The target was a glutathione S-transferase-like protein from Sphingomonadaceae.

Target sequence: MIEAFRPVLYLKSTCPHCLKLRIFLLEAGLLERFDQRIFTQGDDAEAAIRADLAAHFDKVTFPAVQYEPGRFMKDSDAIIAHYAAVAGVDVEGLPIFAAYAQGVLPKYMETRRELTALKQDA

Starting nanobody, numbered sequentially along the chain: QVQLVESGGGLVQAGGSLRLSCAASGITISSYRMAWYRQDPGKQRALVARISLGGLTKYDDSVKGRFTISRDNAKNTVHLQMNSLKPEDTAVYYCNAYNFFGRENYWGQGTQVTVSS

Here is the predicted structure of the unmutated complex.
Amino acid sequence: MIEAFRPVLYLKSTCPHCLKLRIFLLEAGLLERFDQRIFTQGDDAEAAIRADLAAHFDKVTFPAVQYEPGRFMKDSDAIIAHYAAVAGVDVEGLPIFAAYAQGVLPKYMETRRELTALKQDA
Amino acid sequence: QVQLVESGGGLVQAGGSLRLSCAASGITISSYRMAWYRQDPGKQRALVARISLGGLTKYDDSVKGRFTISRDNAKNTVHLQMNSLKPEDTAVYYCNAYNFFGRENYWGQGTQVTVSS
Repeated sequence: MIEAFRPVLYLKSTCPHCLKLRIFLLEAGLLERFDQRIFTQGDDAEAAIRADLAAHFDKVTFPAVQYEPGRFMKDSDAIIAHYAAVAGVDVEGLPIFAAYAQGVLPKYMETRRELTALKQDA
Repeated sequence: QVQLVESGGGLVQAGGSLRLSCAASGITISSYRMAWYRQDPGKQRALVARISLGGLTKYDDSVKGRFTISRDNAKNTVHLQMNSLKPEDTAVYYCNAYNFFGRENYWGQGTQVTVSS
């Protein structure tokens, strides 16, 4: 019996770019097609997840996906663009995704940069 | 330098047809969502039609069934076939290239379409 490959998401629970990908996949109706490997920093799953990705990337970052057996990609925007193209999804037709990716996330990243700059000046 | 150059506008009688073309340089449109917008005097630009990277189209309700957007990635062009034109279609039409992920947004200088009774 030939079983279809289910792509595997590699996610860090507190990562804002991971959330961007998860929101896209959920709103586009694609999320249930994926197996998910999720860790919180310091939990029992972290080391195994990082080791699996380190075999395929010089630098481990999140999110990542195994989109075919033995084939991996990373960068949340690249992953989103890939699945939008394959599934025929109009990303501009996804208002919740757009609100996060173009509103909330950029503001969060701006605030983080400002905080980092204040700490360095202190 | 990115340029979008519209052509094919002009004066046409009601019921007639026009084909607008947009030639892109400085980008490869295969990576962009392409669109046509219109602008009436004193108003903001309004979406007329858009076509995704994968060919999915969306139209303003007022042009559905009359206008067709298409892309030719090999020639780096996008077109708007405008049939059954009405005086209400009179406007300046702009070509737009947008990359949601890179937040890139480019505009042409526009081409006038005038539909007479």

All structures described here were computed, and every gain, loss or lack of change is a prediction rather than a measurement.

The first variant, Y98D/F100L/F101L, replaced three aromatic residues in the nanobody's CDR3 loop. Y98 had touched target E92 and hydrogen-bonded to Q102, F100 had lain against target V91, F97, A98, A101 and Q102, and F101 against target D77, I80, A81 and V91. Predicted affinity decreased, and no reliable bound structure emerged. The smaller side chains probably covered this largely nonpolar surface less well.

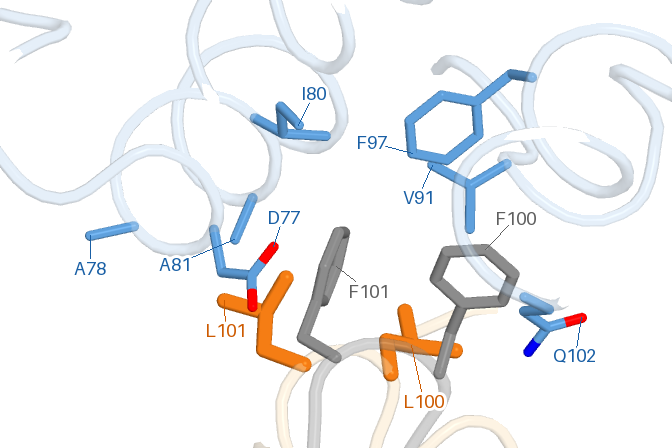
F100L and F101L overlaid on the parent pose near target I80, V91 and F97, with old side chains gray, new ones orange and target residues blue. Here and below, any dashes link polar atoms that lie close in one sampled model; the description keeps to bonds found in a majority of the models.

R33Y/L56E/F101E altered F101, the salt bridge from R33 in CDR1 to target E92, and the contact from L56 in CDR2 to target D90. The combination was expected to reduce affinity and could not be placed with confidence. Both new glutamates may have been repelled by target aspartates.

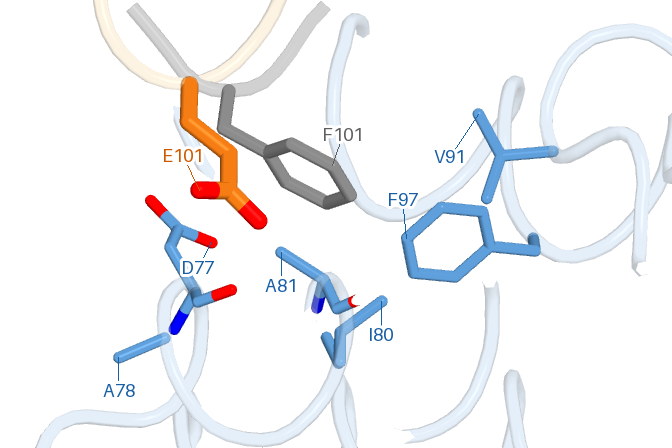
F101E overlaid on the parent pose near target D77, I80 and V91.

L56K/F100R/F101Y changed the neighbor of target D90 and both phenylalanines on the nonpolar patch. This variant was expected to be a weaker binder, with an uncertain position. Burying arginine against target V91 and F97 was one plausible cost.

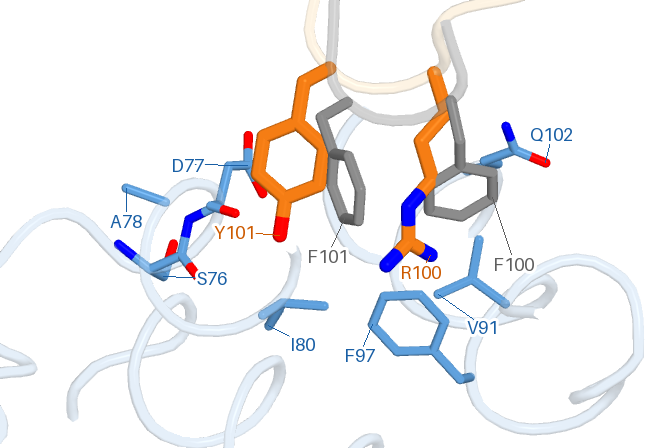
F100R and F101Y overlaid on the parent pose near target D77, V91 and F97.

In R50N/F101K/R103I, the substitutions affected F101, a CDR2 salt bridge from R50 to target D90, and R103 in CDR3, which had grazed target A101 and P106. They were predicted to diminish binding and left the pose unresolved. Losing an ion pair and an aromatic ring together may have been responsible.

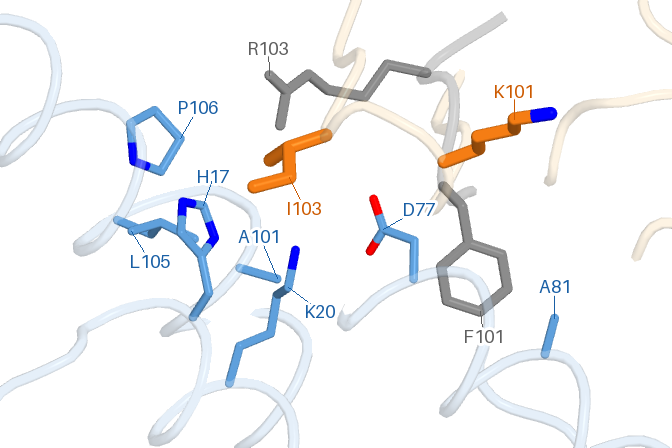
F101K and R103I near target K20, D77, A101 and P106.

L53M/L56P/F101Y combined a change at L53, a CDR2 residue with no consistent target contact, with changes beside target D90 and I80. Predicted affinity increased greatly, and this became the parent sequence. M53 reached target V91, P56 lay along the target's G88, V89 and D90 loop, and Y101 met target D77, F97 and A101. Binder S52 gained hydrogen bonds to target E92 and the V91 backbone. Meanwhile, R33 traded its salt bridge for packing on target E92, Y98 lost its packing there, and F100 left target A101. Proline may have stiffened CDR2 in a shape suited to the target loop, but no substitution could be credited alone, and F101Y had also appeared in a variant predicted to be weaker.

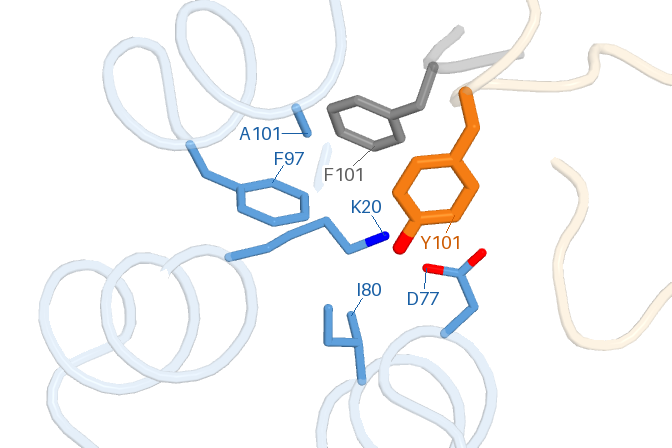
F101Y near target D77, F97 and A101, with the previous binder overlaid on the new pose.

S30E/P56T/F100W changed a CDR1 serine that brushed target A81, the new proline, and the ring that contacted target F97, A98 and Q102. It was expected to hurt considerably and yielded no dependable complex. Tryptophan may have been too bulky, or threonine may have loosened CDR2.

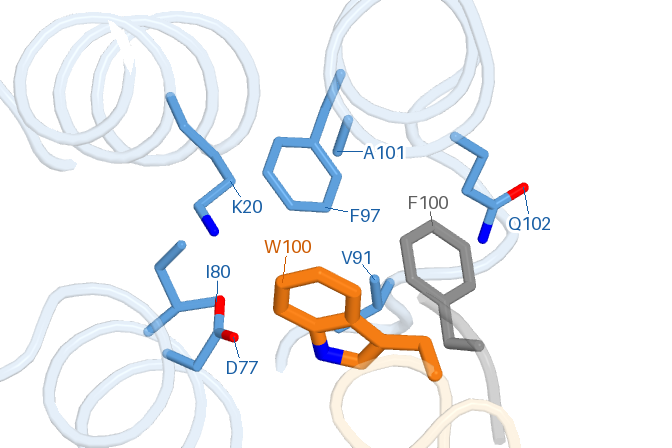
F100W near target V91, F97 and Q102.

R50K/Y101D/R103L involved the salt bridge to target D90, the tyrosine against target D77, F97 and A101, and the arginine now resting on target Q102. Predicted affinity decreased sharply, without a credible pose. Aspartate at 101 would remove the ring and bring a like charge toward target D77.

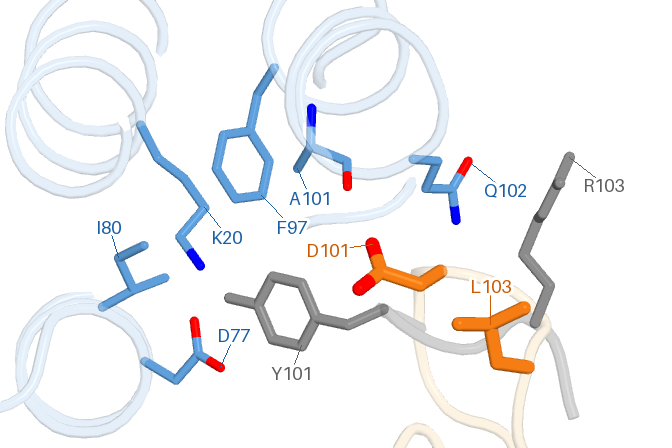
Y101D and R103L overlaid on the parent pose near target D77, F97 and Q102.

G102N/E104V/N105D replaced three CDR3 residues that made no regular contact with the target. The set was expected to enhance affinity and was carried forward in the parent sequence. None of the new residues engaged the target either. Elsewhere, R33 regained its salt bridge to target E92, R50 switched from target D90 to E92, M53 settled against target A81, and S52 lost both hydrogen bonds. An indirect effect on loop shape was possible, though the contacts did not explain the gain.

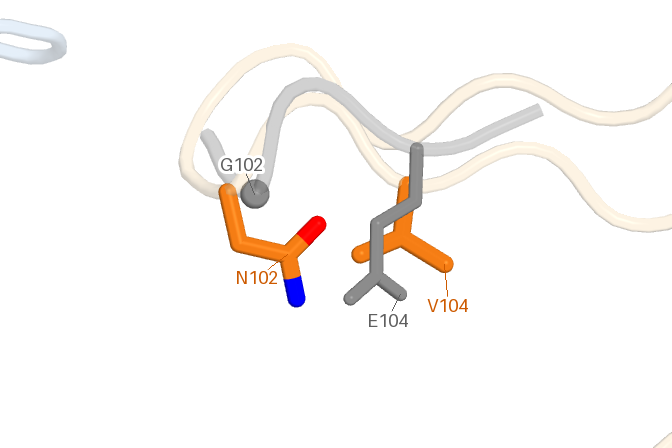
G102N and E104V, with no target residue close enough to be drawn.

G54Q/F100L/Y101R came next. G54 in CDR2 had skimmed target A84, A85, G88 and V89. F100 had contacted target V91, E92, F97, A98 and Q102, with a backbone hydrogen bond to the last, while Y101 had touched target K20, D77, F97 and A101. The variant was expected to be a much weaker binder, and its orientation was unclear. It lost both rings and may also have crowded the target at position 54.

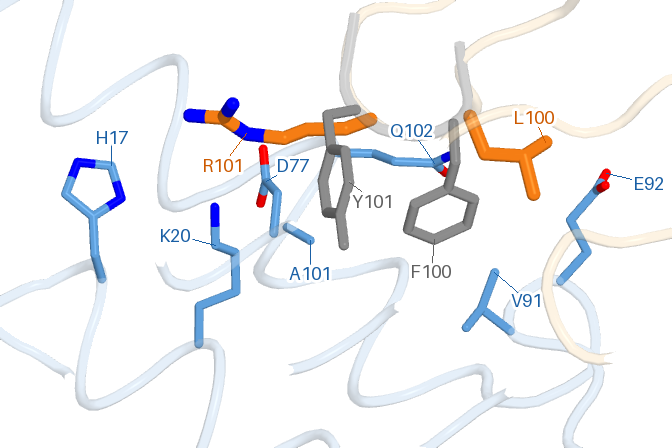
F100L and Y101R overlaid on the parent pose near target K20, D77 and V91.

P56Q/Y98K/Y101R removed the proline on the target loop, a tyrosine now only lightly touching target E92 and Q102, and the ring by target F97. It was predicted to diminish binding greatly, with no settled pose. Although arginine could in principle pair with target D77, it would also approach the like charge of target K20.

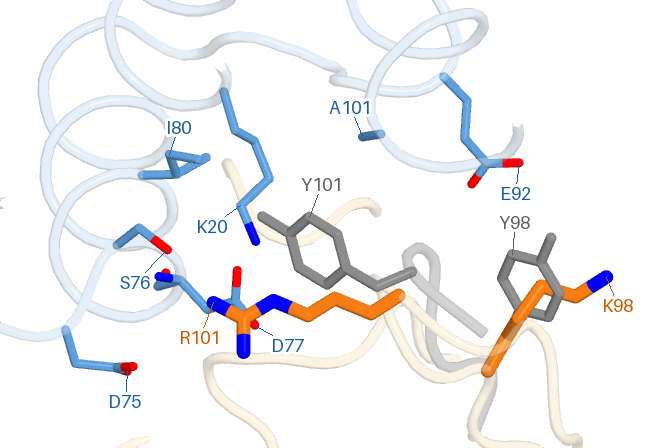
Y98K and Y101R overlaid on the parent pose near target K20, D77 and E92.

M53Y/G54V/R103D changed the residues beside target A81, A84 and Q102, respectively. A large decrease in affinity was predicted, and the binding geometry was undetermined. The bulkier CDR2 residues may not have fitted against the target helix.

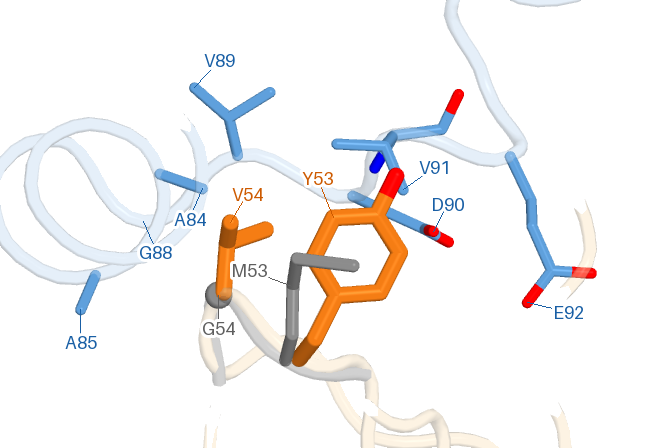
M53Y and G54V overlaid on the parent pose near target A84, A85 and V89.

R33N/Y98F/F100I altered three residues near target E92, including a salt-bridge partner. The substitutions were expected to hurt badly and produced no trustworthy model. Asparagine could not supply the lost charge, and branched isoleucine was probably a poor stand-in for a flat ring.

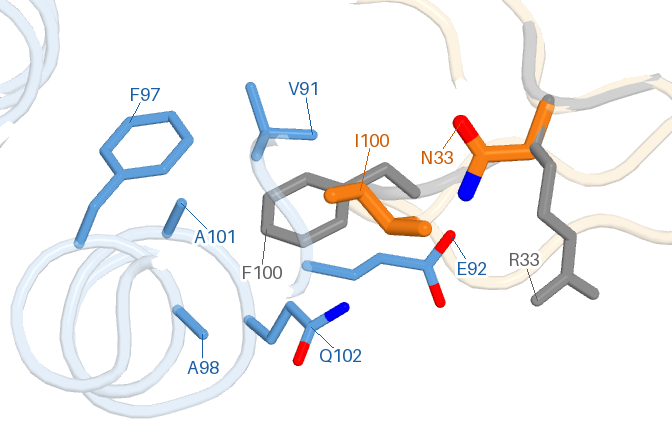
R33N and F100I overlaid on the parent pose near target E92, F97 and Q102.

R50F/G54A/Y101D affected the other salt bridge to target E92, the glycine near target A84 and the tyrosine by target D77. Predicted affinity fell steeply, and the complex remained ill defined. Charge mismatch at 101 was again a possible cause, along with the lost arginine.

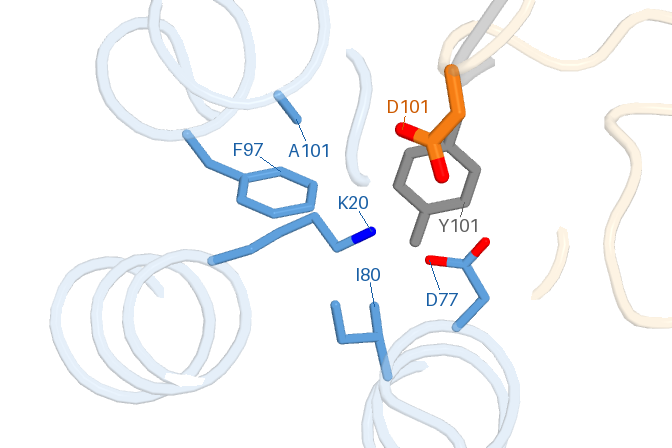
Y101D overlaid on the parent pose near target K20, D77 and F97.

M53I/Y101F/R103E changed the contacts with target A81, the target patch around D77 and F97, and target Q102. It was expected to reduce affinity substantially. I53 and E103 kept their predecessors' partners, while F101 touched target D77 and I80 but no longer K20, F97 or A101. The cost could have come from this shift, from branching at 53 or from charge reversal at 103.

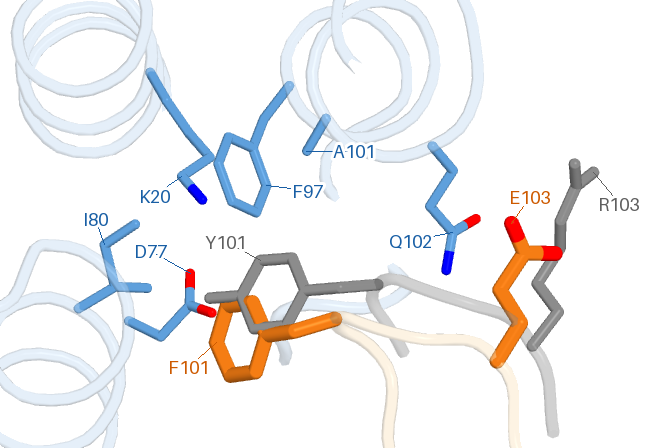
Y101F and R103E near target D77, I80 and Q102.

P56T/Y98H/R103Y replaced the proline along target G88 to D90 and two residues near target Q102. This was expected to be a far weaker binder, and no convincing pose was found. As with the earlier P56T variant, lost rigidity may have contributed.

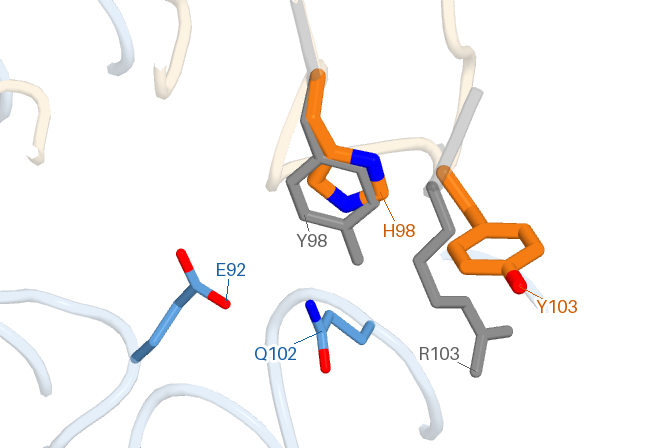
Y98H and R103Y overlaid on the parent pose near target E92 and Q102.

S52N/P56G/Y101H changed two CDR2 residues lying against target D90, together with the tyrosine spanning target K20 to F97. The trio was predicted to diminish binding markedly and gave no clear binding mode. Glycine probably made CDR2 more flexible, and histidine offered less nonpolar surface.

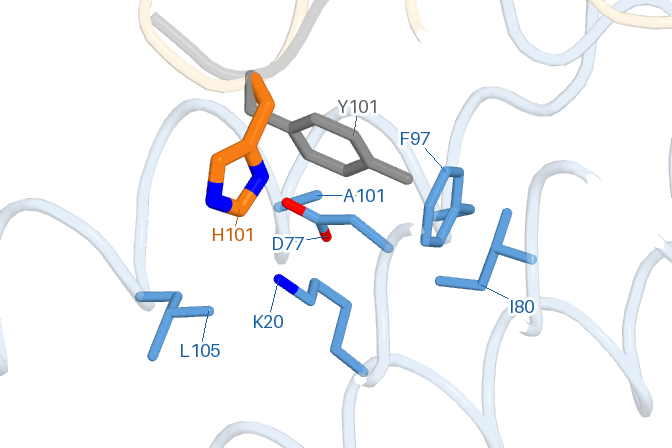
Y101H overlaid on the parent pose near target K20, D77 and F97.

S31D/R33Q/Y101R involved a CDR1 serine at the fringe of target D77 and A81, the salt bridge to target E92, and the same tyrosine. Predicted affinity decreased greatly, leaving the placement in doubt. Adding an acid and removing a base in CDR1 probably suited this acidic surface poorly.

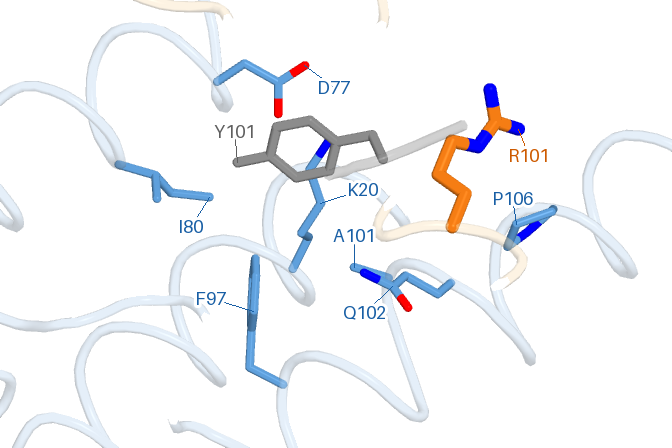
Y101R near target K20, D77 and F97.

Y98F/Y101F/R103K made conservative changes beside target E92, D77 and Q102. Predicted affinity was essentially unchanged, so the parent sequence was retained. F98 still grazed target E92, K103 stayed on target Q102, R50 gained a salt bridge to target D90, and F101 again touched target D77 and I80. The tyrosine hydroxyls thus appeared dispensable here, suggesting that M53I or R103E, more than Y101F, had caused the large loss when those three were combined.

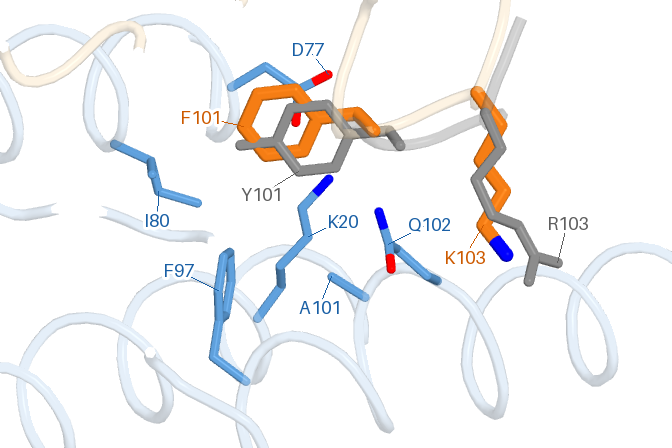
Y101F and R103K near target D77, I80 and Q102.

The best design overall carried L53M/L56P/F101Y/G102N/E104V/N105D. It was expected to be a much stronger binder than the starting nanobody, although its modelled interface was only moderately certain.

Final sequence: QVQLVESGGGLVQAGGSLRLSCAASGITISSYRMAWYRQDPGKQRALVARISMGGPTKYDDSVKGRFTISRDNAKNTVHLQMNSLKPEDTAVYYCNAYNFYNRVDYWGQGTQVTVSS

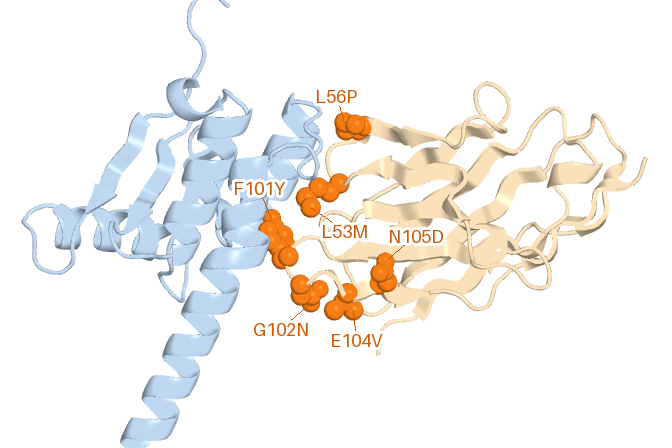
The whole final complex, with the target pale blue, the binder pale orange and side chains that differ from the start shown as orange spheres.

The predictions favored a binder with two aromatic residues in CDR3: phenylalanine at 100 against target V91, F97, A98 and Q102, and tyrosine or phenylalanine at 101 beside target D77. They also favored arginines at 33 and 50 facing the acidic target pair D90 and E92, and arginine or lysine at 103 on target Q102. In CDR2, the preferred arrangement was methionine at 53 by target A81, glycine at 54, and proline at 56 along target G88 to D90, with serine at 52 alongside. Outside the interface, N102, V104 and D105 were favored as a set. Because substitutions always came in groups, the warnings apply to combinations: the predictions disfavored those that put a charge at 101, replaced F100 or P56, enlarged G54, removed either anchoring arginine, or placed an acid at 103.